# Tuning a minibinder against a Nudix hydrolase domain-containing protein

The target is a Nudix hydrolase domain-containing protein.

Target sequence: MAAPNGSRCFTWNSPGHISPMTVRPVVKRTARAVLLDGDDLILIKRTKPGVDPYWVTPGGGVEPEDETVVDALHREVHEELGAKIVDVVPCFVDTVEHIGEDGGATGVKVQHFFVCRLESMDIGLRHGPEIEEPCGEYEIVHVPFTRVGIASVHLVPLSLRHYLDGNIEGVRAMHAPDLG

Starting binder: DEELLEQARKAFPGMPDDRIEKLANMIVFEAKKAKANKKKSKEENFYEALDDIVDMFDNEADKRILAKVLRKYMA

Structure prediction before any mutation:
């Protein structure tokens, strides 16, 4: 059955107090790179004690010191890979619940994904939280940017895996000259 | 760790024991990593740890259960 939100000029919430959460507040943002190096996608393979390996895009939370989400992207990529990137184009936005103390949602986390190209990488310049994890492994890997290549790893989050599987041609085309 | 394993088993009763252990290991790891950041509040540390784990789950109900287990562990 439908909870027809907004579209029906809600007469809504007559019973009791109104809490029209038609647009939940954004309480956290992350910036992540769909980072291309030629025909390869660069990912970070995470291996933790007693946990099966999984693969994530370079990136992380936007901090107060970041002027923009794209600034956070550059900072995170430099921290995690020692890398510089170019041709940064937004490609995917994933909105997930930000879960409150009682297990209910208090707002949303917005995950901003940008397709971009690798300019340079110097793993000697890496820094940040992974330095403080003696029991975990952090490995920069190249995976063919194809449906088969992406399917060969446990890419997290699942929403990104679905997006890439359905849109790989479009993501490759984001750097086409006629796109602008 | 034994108390966390019991909480996780109780919270996810259909989950196989090896996956419960993997989840518990992840919770311990992320809680320790978040706690190391002395510049952030306890609430901020909780959400950072939660965010690093929650993307491993596919549905919102399981994410809410995870949040309760993590909050109790980090309290």
């Amino acid at each position: 059955m439908a909870a027809p939100n907004g579209s029906r000029c809600f007469t809504w919430n007559s019973p009791g107090h109104i809490s029209p959460m038609t647009v939940r507040p954004v309480v956290k943002r992350t910036a992540r790179a769909v980072l291309l190096d030629g025909d390869d996608l660069i990912l970070i393979k995470r291996t933790k004690p007693g946990v099966d390996p999984y693969w994530v895009t370079p990136g992380g939370g936007v901090e107060p010191e970041d002027e923009t989400v794209v600034d956070a992207l550059h900072r995170e990529v430099h921290e995690e890979l020692g890398a510089k990137i170019v041709d940064v184009v937004p490609c995917f936005v994933d909105t997930v619940e930000h879960i409150g103390e009682d297990g209910g949602a208090t707002g949303v986390k917005v995950q901003h994904f940008f397709v971009c190209r690798l300019e340079s990488m110097d793993i000697g310049l890496r820094h940040g939280p992974e330095i403080e994890e003696p029991c975990g492994e952090y490995e920069i890997v190249h995976v063919p940017f194809t449906r088969v290549g992406i399917a060969s790893v446990h890419l997290v989050p699942l929403s990104l895996r679905h997006y890439l599987d359905g849109n790989i041609e479009g993501v490759r085309a984001m750097h086409a000259p006629d796109l602008g | 760790d034994e108390e966390l394993l019991e909480q996780a088993r109780k919270a996810f009763p259909g989950m196989p024991d090896d996956r419960i252990e993997k989840l518990a290991n992840m919770i311990v790891f992320e809680a320790k990593k978040a706690k190391a950041n002395k510049k952030k509040s306890k609430e901020e540390n909780f959400y950072e740890a939660l965010d690093d784990i929650v993307d491993m789950f596919d549905n919102e109900a399981d994410k809410r259960i995870l949040a309760k287990v993590l909050r109790k562990y980090m309290a």

All structures and binding effects here are model predictions, and experiments might show something different.

## 1. D55->V and E60->N

Compared with the starting design, our first incumbent, the variant carrying D55->V and E60->N shows essentially no change in predicted affinity. In binder helix 3, valine gives up the aspartate's salt bridge to target K109 and shifts from target P157 to V156. In the following loop, asparagine turns an encounter between like charges into a hydrogen bond with target E97. Loss and gain may cancel, and neither replacement is kept.

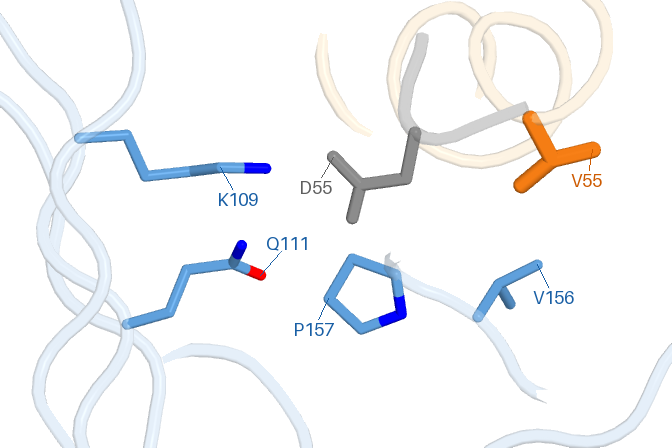
D55->V near target K109, V156 and P157, with the old side chain gray, the new one orange and target residues blue. Throughout, dashed lines are the polar contacts of just the one model drawn; only those that persist from model to model count as bonds in the text.

## 2. Y47->N and N59->Y

The predicted verdict on Y47->N with N59->Y is a greatly improved binder, which becomes the incumbent. In helix 3, asparagine keeps the tyrosine's hydrogen bond to the target I99 backbone and adds one to target H98, though it no longer rests against I99. Loop position 59 makes no lasting target contact with either side chain. Elsewhere, binder N25 reaches target G50, and binder E43 reaches target G100 and E101. Neither replacement can claim the gain alone.

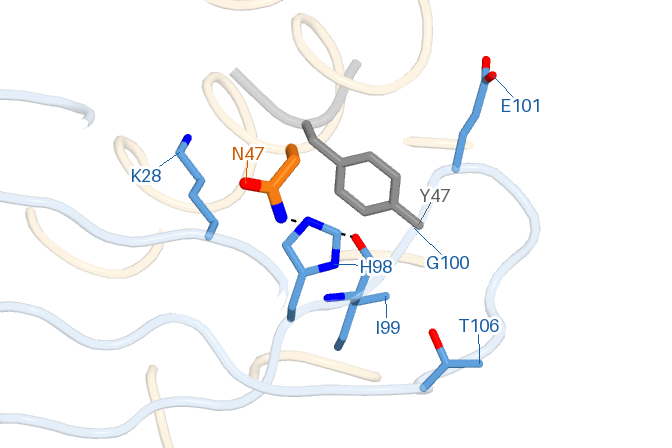
Y47->N beside target H98, I99, G100 and E101.

## 3. E30->A and D58->M

Swap in E30->A and D58->M, and predicted binding ends up far weaker, so the incumbent stays. Binder E30, in helix 2, only grazes target K48 here, and alanine loses even that. Loop residue D58 lies against target L158 and forms a salt bridge with target R161, while methionine does neither. Losing that charge pair is a plausible cause, although both replacements remove an acid near a basic target residue.

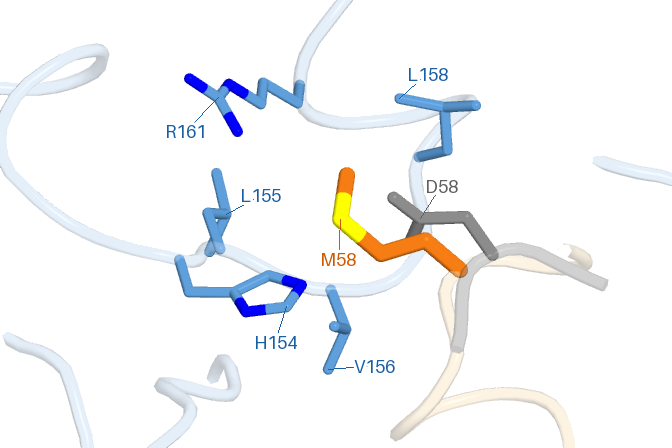
D58->M near target H154, L158 and R161.

## 4. E43->I and F46->I

Relative to the incumbent, the binder with E43->I and F46->I has about the same predicted affinity and is set aside. Both positions, in helix 3, touch target G100 and E101. I43 preserves that contact, shedding a hydrogen bond to the E101 backbone but also the repulsion from its side chain. The smaller I46 no longer reaches the target. These changes may offset each other.

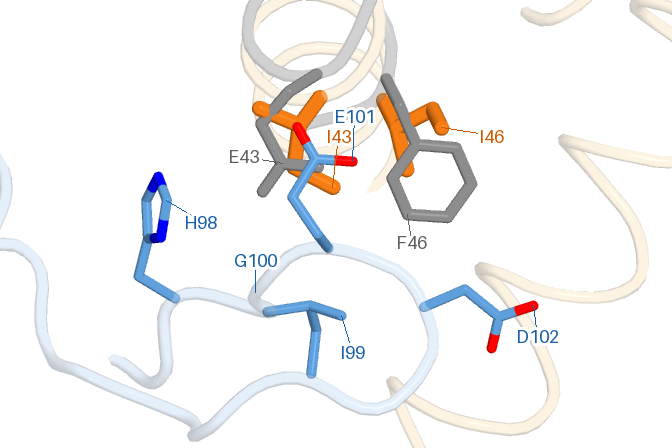
E43->I and F46->I beside target I99, G100 and E101.

## 5. F29->H and D58->E

For F29->H with D58->E, the prediction is a severely impaired binder, and the incumbent holds. In helix 2, histidine stays against target K48 and C135 and hydrogen bonds to the C135 backbone, but leaves target P49. Glutamate keeps the bridge to target R161, trading contact with target L158 for a hydrogen bond to H154. Binder M26 also loses target K48 and Y54. Lost nonpolar contact may outweigh the new bonds; retaining the charge at 58 does not protect this pair.

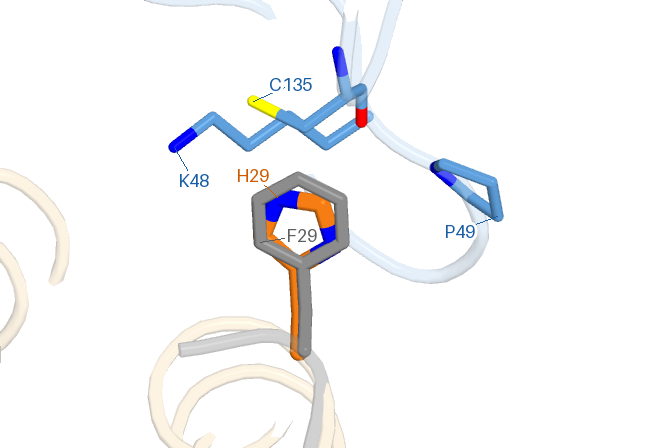
F29->H among target K48, P49 and C135.

## 6. N47->Y and M56->Y

Introduce N47->Y and M56->Y, and the binder is predicted to bind more strongly, making it the new incumbent. The restored Y47 lies against target H98 and I99 and hydrogen bonds to the target backbone at I99 and E101. At the end of helix 3, Y56 keeps methionine's contacts with target V51 and Y54, reaches target H154 and hydrogen bonds to the target D52 backbone. Binder D58 also gains a hydrogen bond to H154. A broad ring with a polar tip plausibly suits both sites, where side chains lie beside exposed backbone.

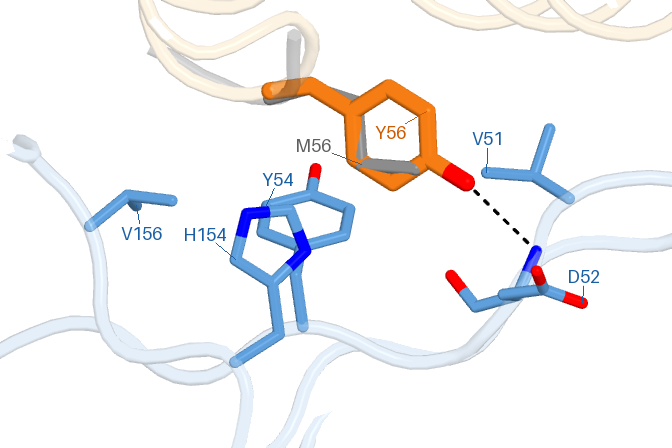
M56->Y among target V51, D52, Y54 and H154.

## 7. F29->Y and E48->D

Against the new incumbent, F29->Y with E48->D leaves predicted affinity about level. Tyrosine retains the ring's contact with target K48 and adds C135. In binder helix 3, D48 forms a salt bridge with target K28, which glutamate only brushed. The added contacts bring no clear benefit, and neither replacement is carried forward.

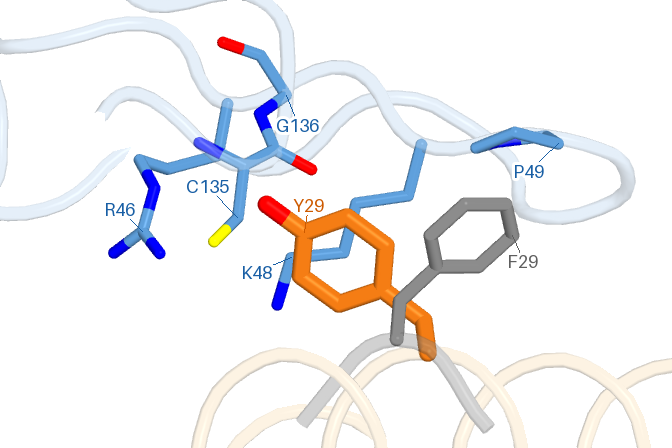
F29->Y near target K48, P49 and C135.

## 8. A8->L and Y47->N

The variant with A8->L and Y47->N is judged an impaired binder in the prediction and is dropped. Position 8, in helix 1, stays clear of the target. Asparagine again hydrogen bonds to target H98 and the I99 backbone, but loses the tyrosine's bond to the E101 backbone and its nonpolar contact with I99. The same replacement accompanied a large gain in variant 2, so its effect may depend on context, or the partner replacements may drive the outcomes.

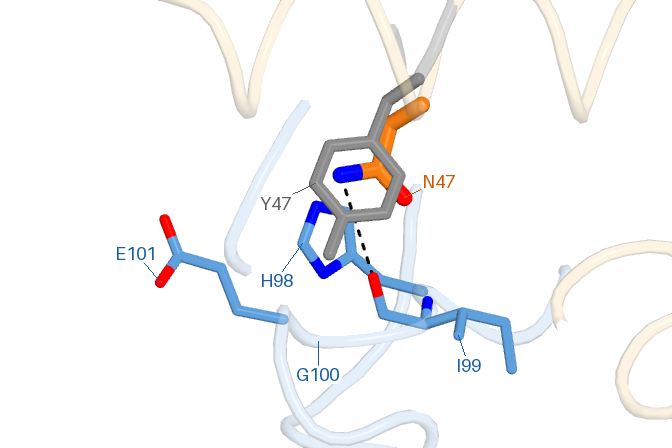
Y47->N alongside target H98, I99 and E101.

## 9. L5->K and F29->Y

With L5->K and F29->Y swapped in, expected binding is weaker, and the incumbent remains. Y29 touches target K48 and P49 and hydrogen bonds to target E137, while position 5 is away from the interface. The contacts do not explain the loss. Since F29->Y was tolerated in variant 7, one possibility is that lysine disturbs the way helix 1 sits in the binder's fold.

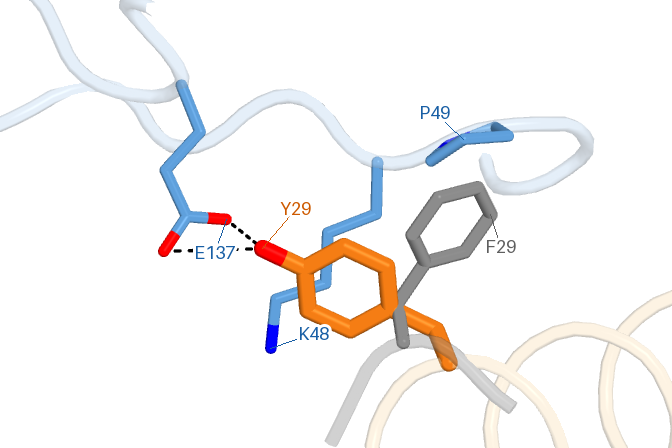
F29->Y with target K48, P49 and E137.

## 10. F29->Y and E60->K

Compared with the incumbent, the binder carrying F29->Y and E60->K loses predicted affinity and is not kept. Tyrosine again lies against target K48 and P49, and neither side chain at 60 holds on to the target. However, binder R64 loses its salt bridge to target E97, and binder N25 its hydrogen bond to the target G50 backbone. Reversing the loop's charge may act indirectly, though it is not tested alone.

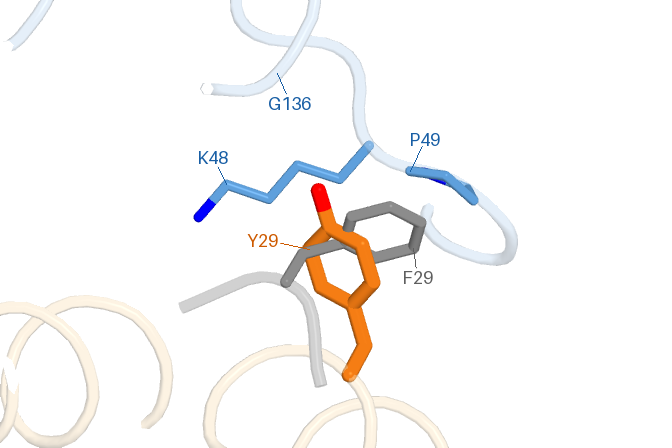
F29->Y beside target K48, P49 and G136.

## 11. K32->E and Y56->M

The computed verdict on K32->E with Y56->M is an impaired binder, leaving the incumbent in place. Position 32, in helix 2, does not engage the target before or after. Methionine still touches target V51 and Y54, but loses H154 and the hydrogen bond to the target D52 backbone. This fits a useful role for Y56, although the charge reversal could contribute.

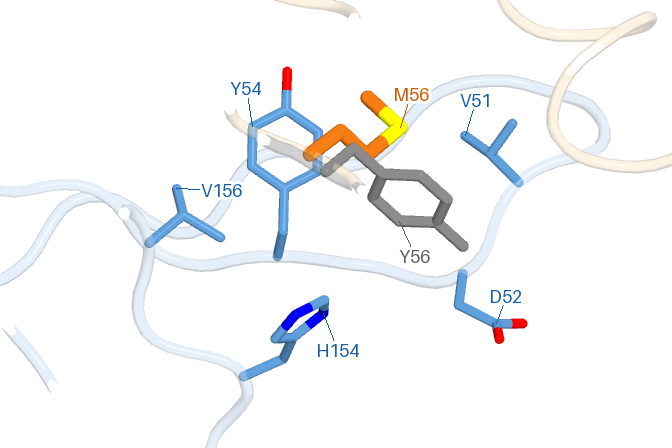
Y56->M near target V51, D52, Y54 and H154.

## 12. E30->I and A36->M

Put in E30->I and A36->M, and predicted binding becomes much weaker, so both are discarded. In this incumbent, binder E30 forms a salt bridge with target K48, which isoleucine cannot replace. Further along helix 2, alanine skims target E133 and C135, and methionine loses that light contact. Both variants that remove E30 fare much worse, suggesting that an acid suits this basic patch.

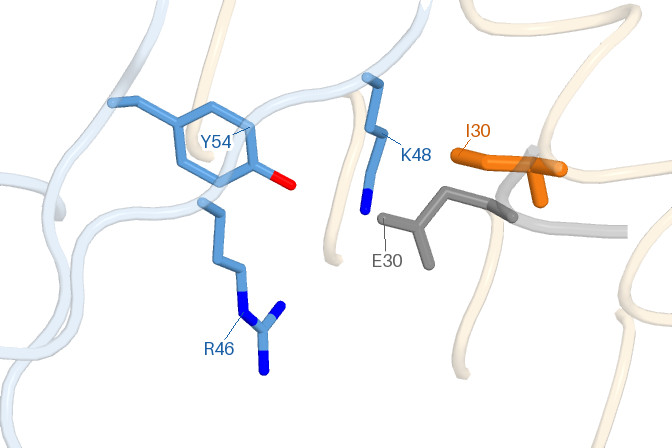
E30->I near target R46, K48 and Y54.

## 13. K33->E and Y56->F

Next to the incumbent, the variant with K33->E and Y56->F shows lower predicted affinity and is passed over. In helix 2, glutamate removes the lysine's repulsion from target R46, but also its salt bridge to target E130. Phenylalanine keeps the ring contacts and hydrogen bonds to target H154 through its own backbone, yet lacks the hydroxyl to bond with the target D52 backbone. Binder D58 also loses its bond to H154. Either replacement could account for the decline.

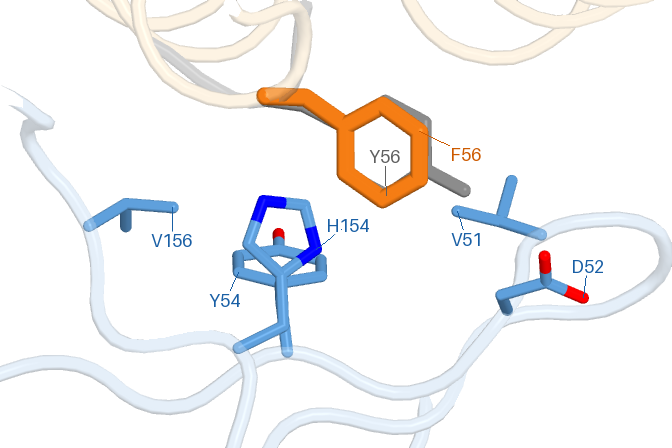
Y56->F amid target V51, D52, Y54 and H154.

## 14. F29->M and A36->R

F29->M with A36->R is assessed as a roughly equivalent binder in the model, so the incumbent continues. Flexible methionine touches target K48, P49 and C135, and arginine reaches out to hydrogen bond with the target P134 backbone. With this partner, at least, position 29 appears not to need an aromatic ring.

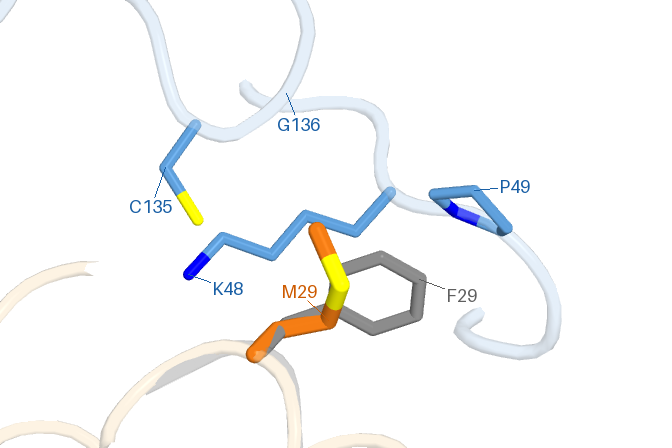
F29->M against target K48, P49 and C135.

## 15. R64->E and R71->E

Swap in R64->E and R71->E, both in helix 4, and the result is a weaker predicted binder, which is not retained. Binder R64 bridges to target E97, lies along I99 and hydrogen bonds to the G103 backbone, while binder R71 bridges to target E101. The glutamates keep only glancing contacts, probably because they now present negative charge to an acidic surface.

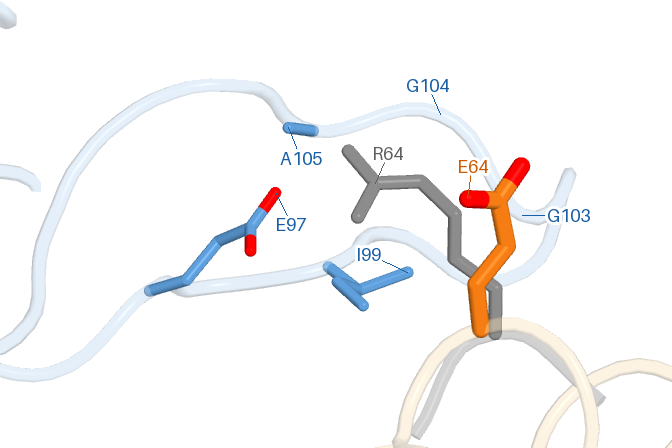
R64->E near target E97, I99 and G103.

## 16. K32->R and D58->P

In comparison with the incumbent, K32->R with D58->P brings a large loss of predicted affinity, and neither is adopted. Position 32 keeps its charge and remains off the interface. Proline still touches target L158, but forfeits the hydrogen bond to target H154 and the salt bridge to R161, and may also constrain the loop. It is the likelier cause.

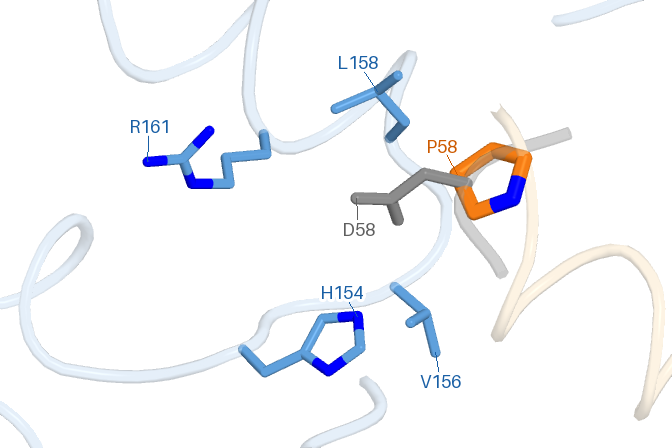
D58->P beside target H154, L158 and R161.

## What the predictions favor

The best design is variant 6, predicted to bind far better than the start through a confidently modelled interface. With Y47 restored, its net replacements are M56->Y and N59->Y.

Final binder: DEELLEQARKAFPGMPDDRIEKLANMIVFEAKKAKANKKKSKEENFYEALDDIVDYFDYEADKRILAKVLRKYMA

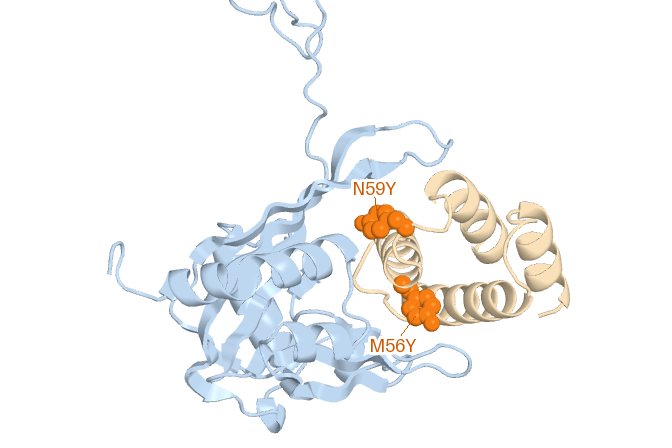
The whole final complex, with the target pale blue, the binder pale orange and side chains that differ from the start as orange spheres.

Because replacements come in pairs, preferences at single positions remain inferences. The predictions favor tyrosine at binder 56, touching target V51, Y54 and H154 while bonding to the target D52 backbone. Tyrosine also suits binder 47, along target H98 to E101, though the comparison with asparagine is mixed. Binder Y59 accompanies the largest gain, but has no contact to explain it.

Matched charges carry much of the rest. Aspartate at binder 58 faces target H154, L158 and R161, and every variant replacing it, even with glutamate, is predicted to be far worse. The models also favor glutamate at binder 30 for target K48, arginines at binder 64 and 71 for target E97 and E101, and more tentatively lysine at binder 33 for target E130. Binder 29, against target K48, is looser, accepting phenylalanine, methionine or, with one partner, tyrosine.

Avoid removing the acids at 30 and 58, making the contact face of helix 4 acidic, or assuming that positions away from the interface are free to change. Extra contacts alone do not ensure better predicted binding.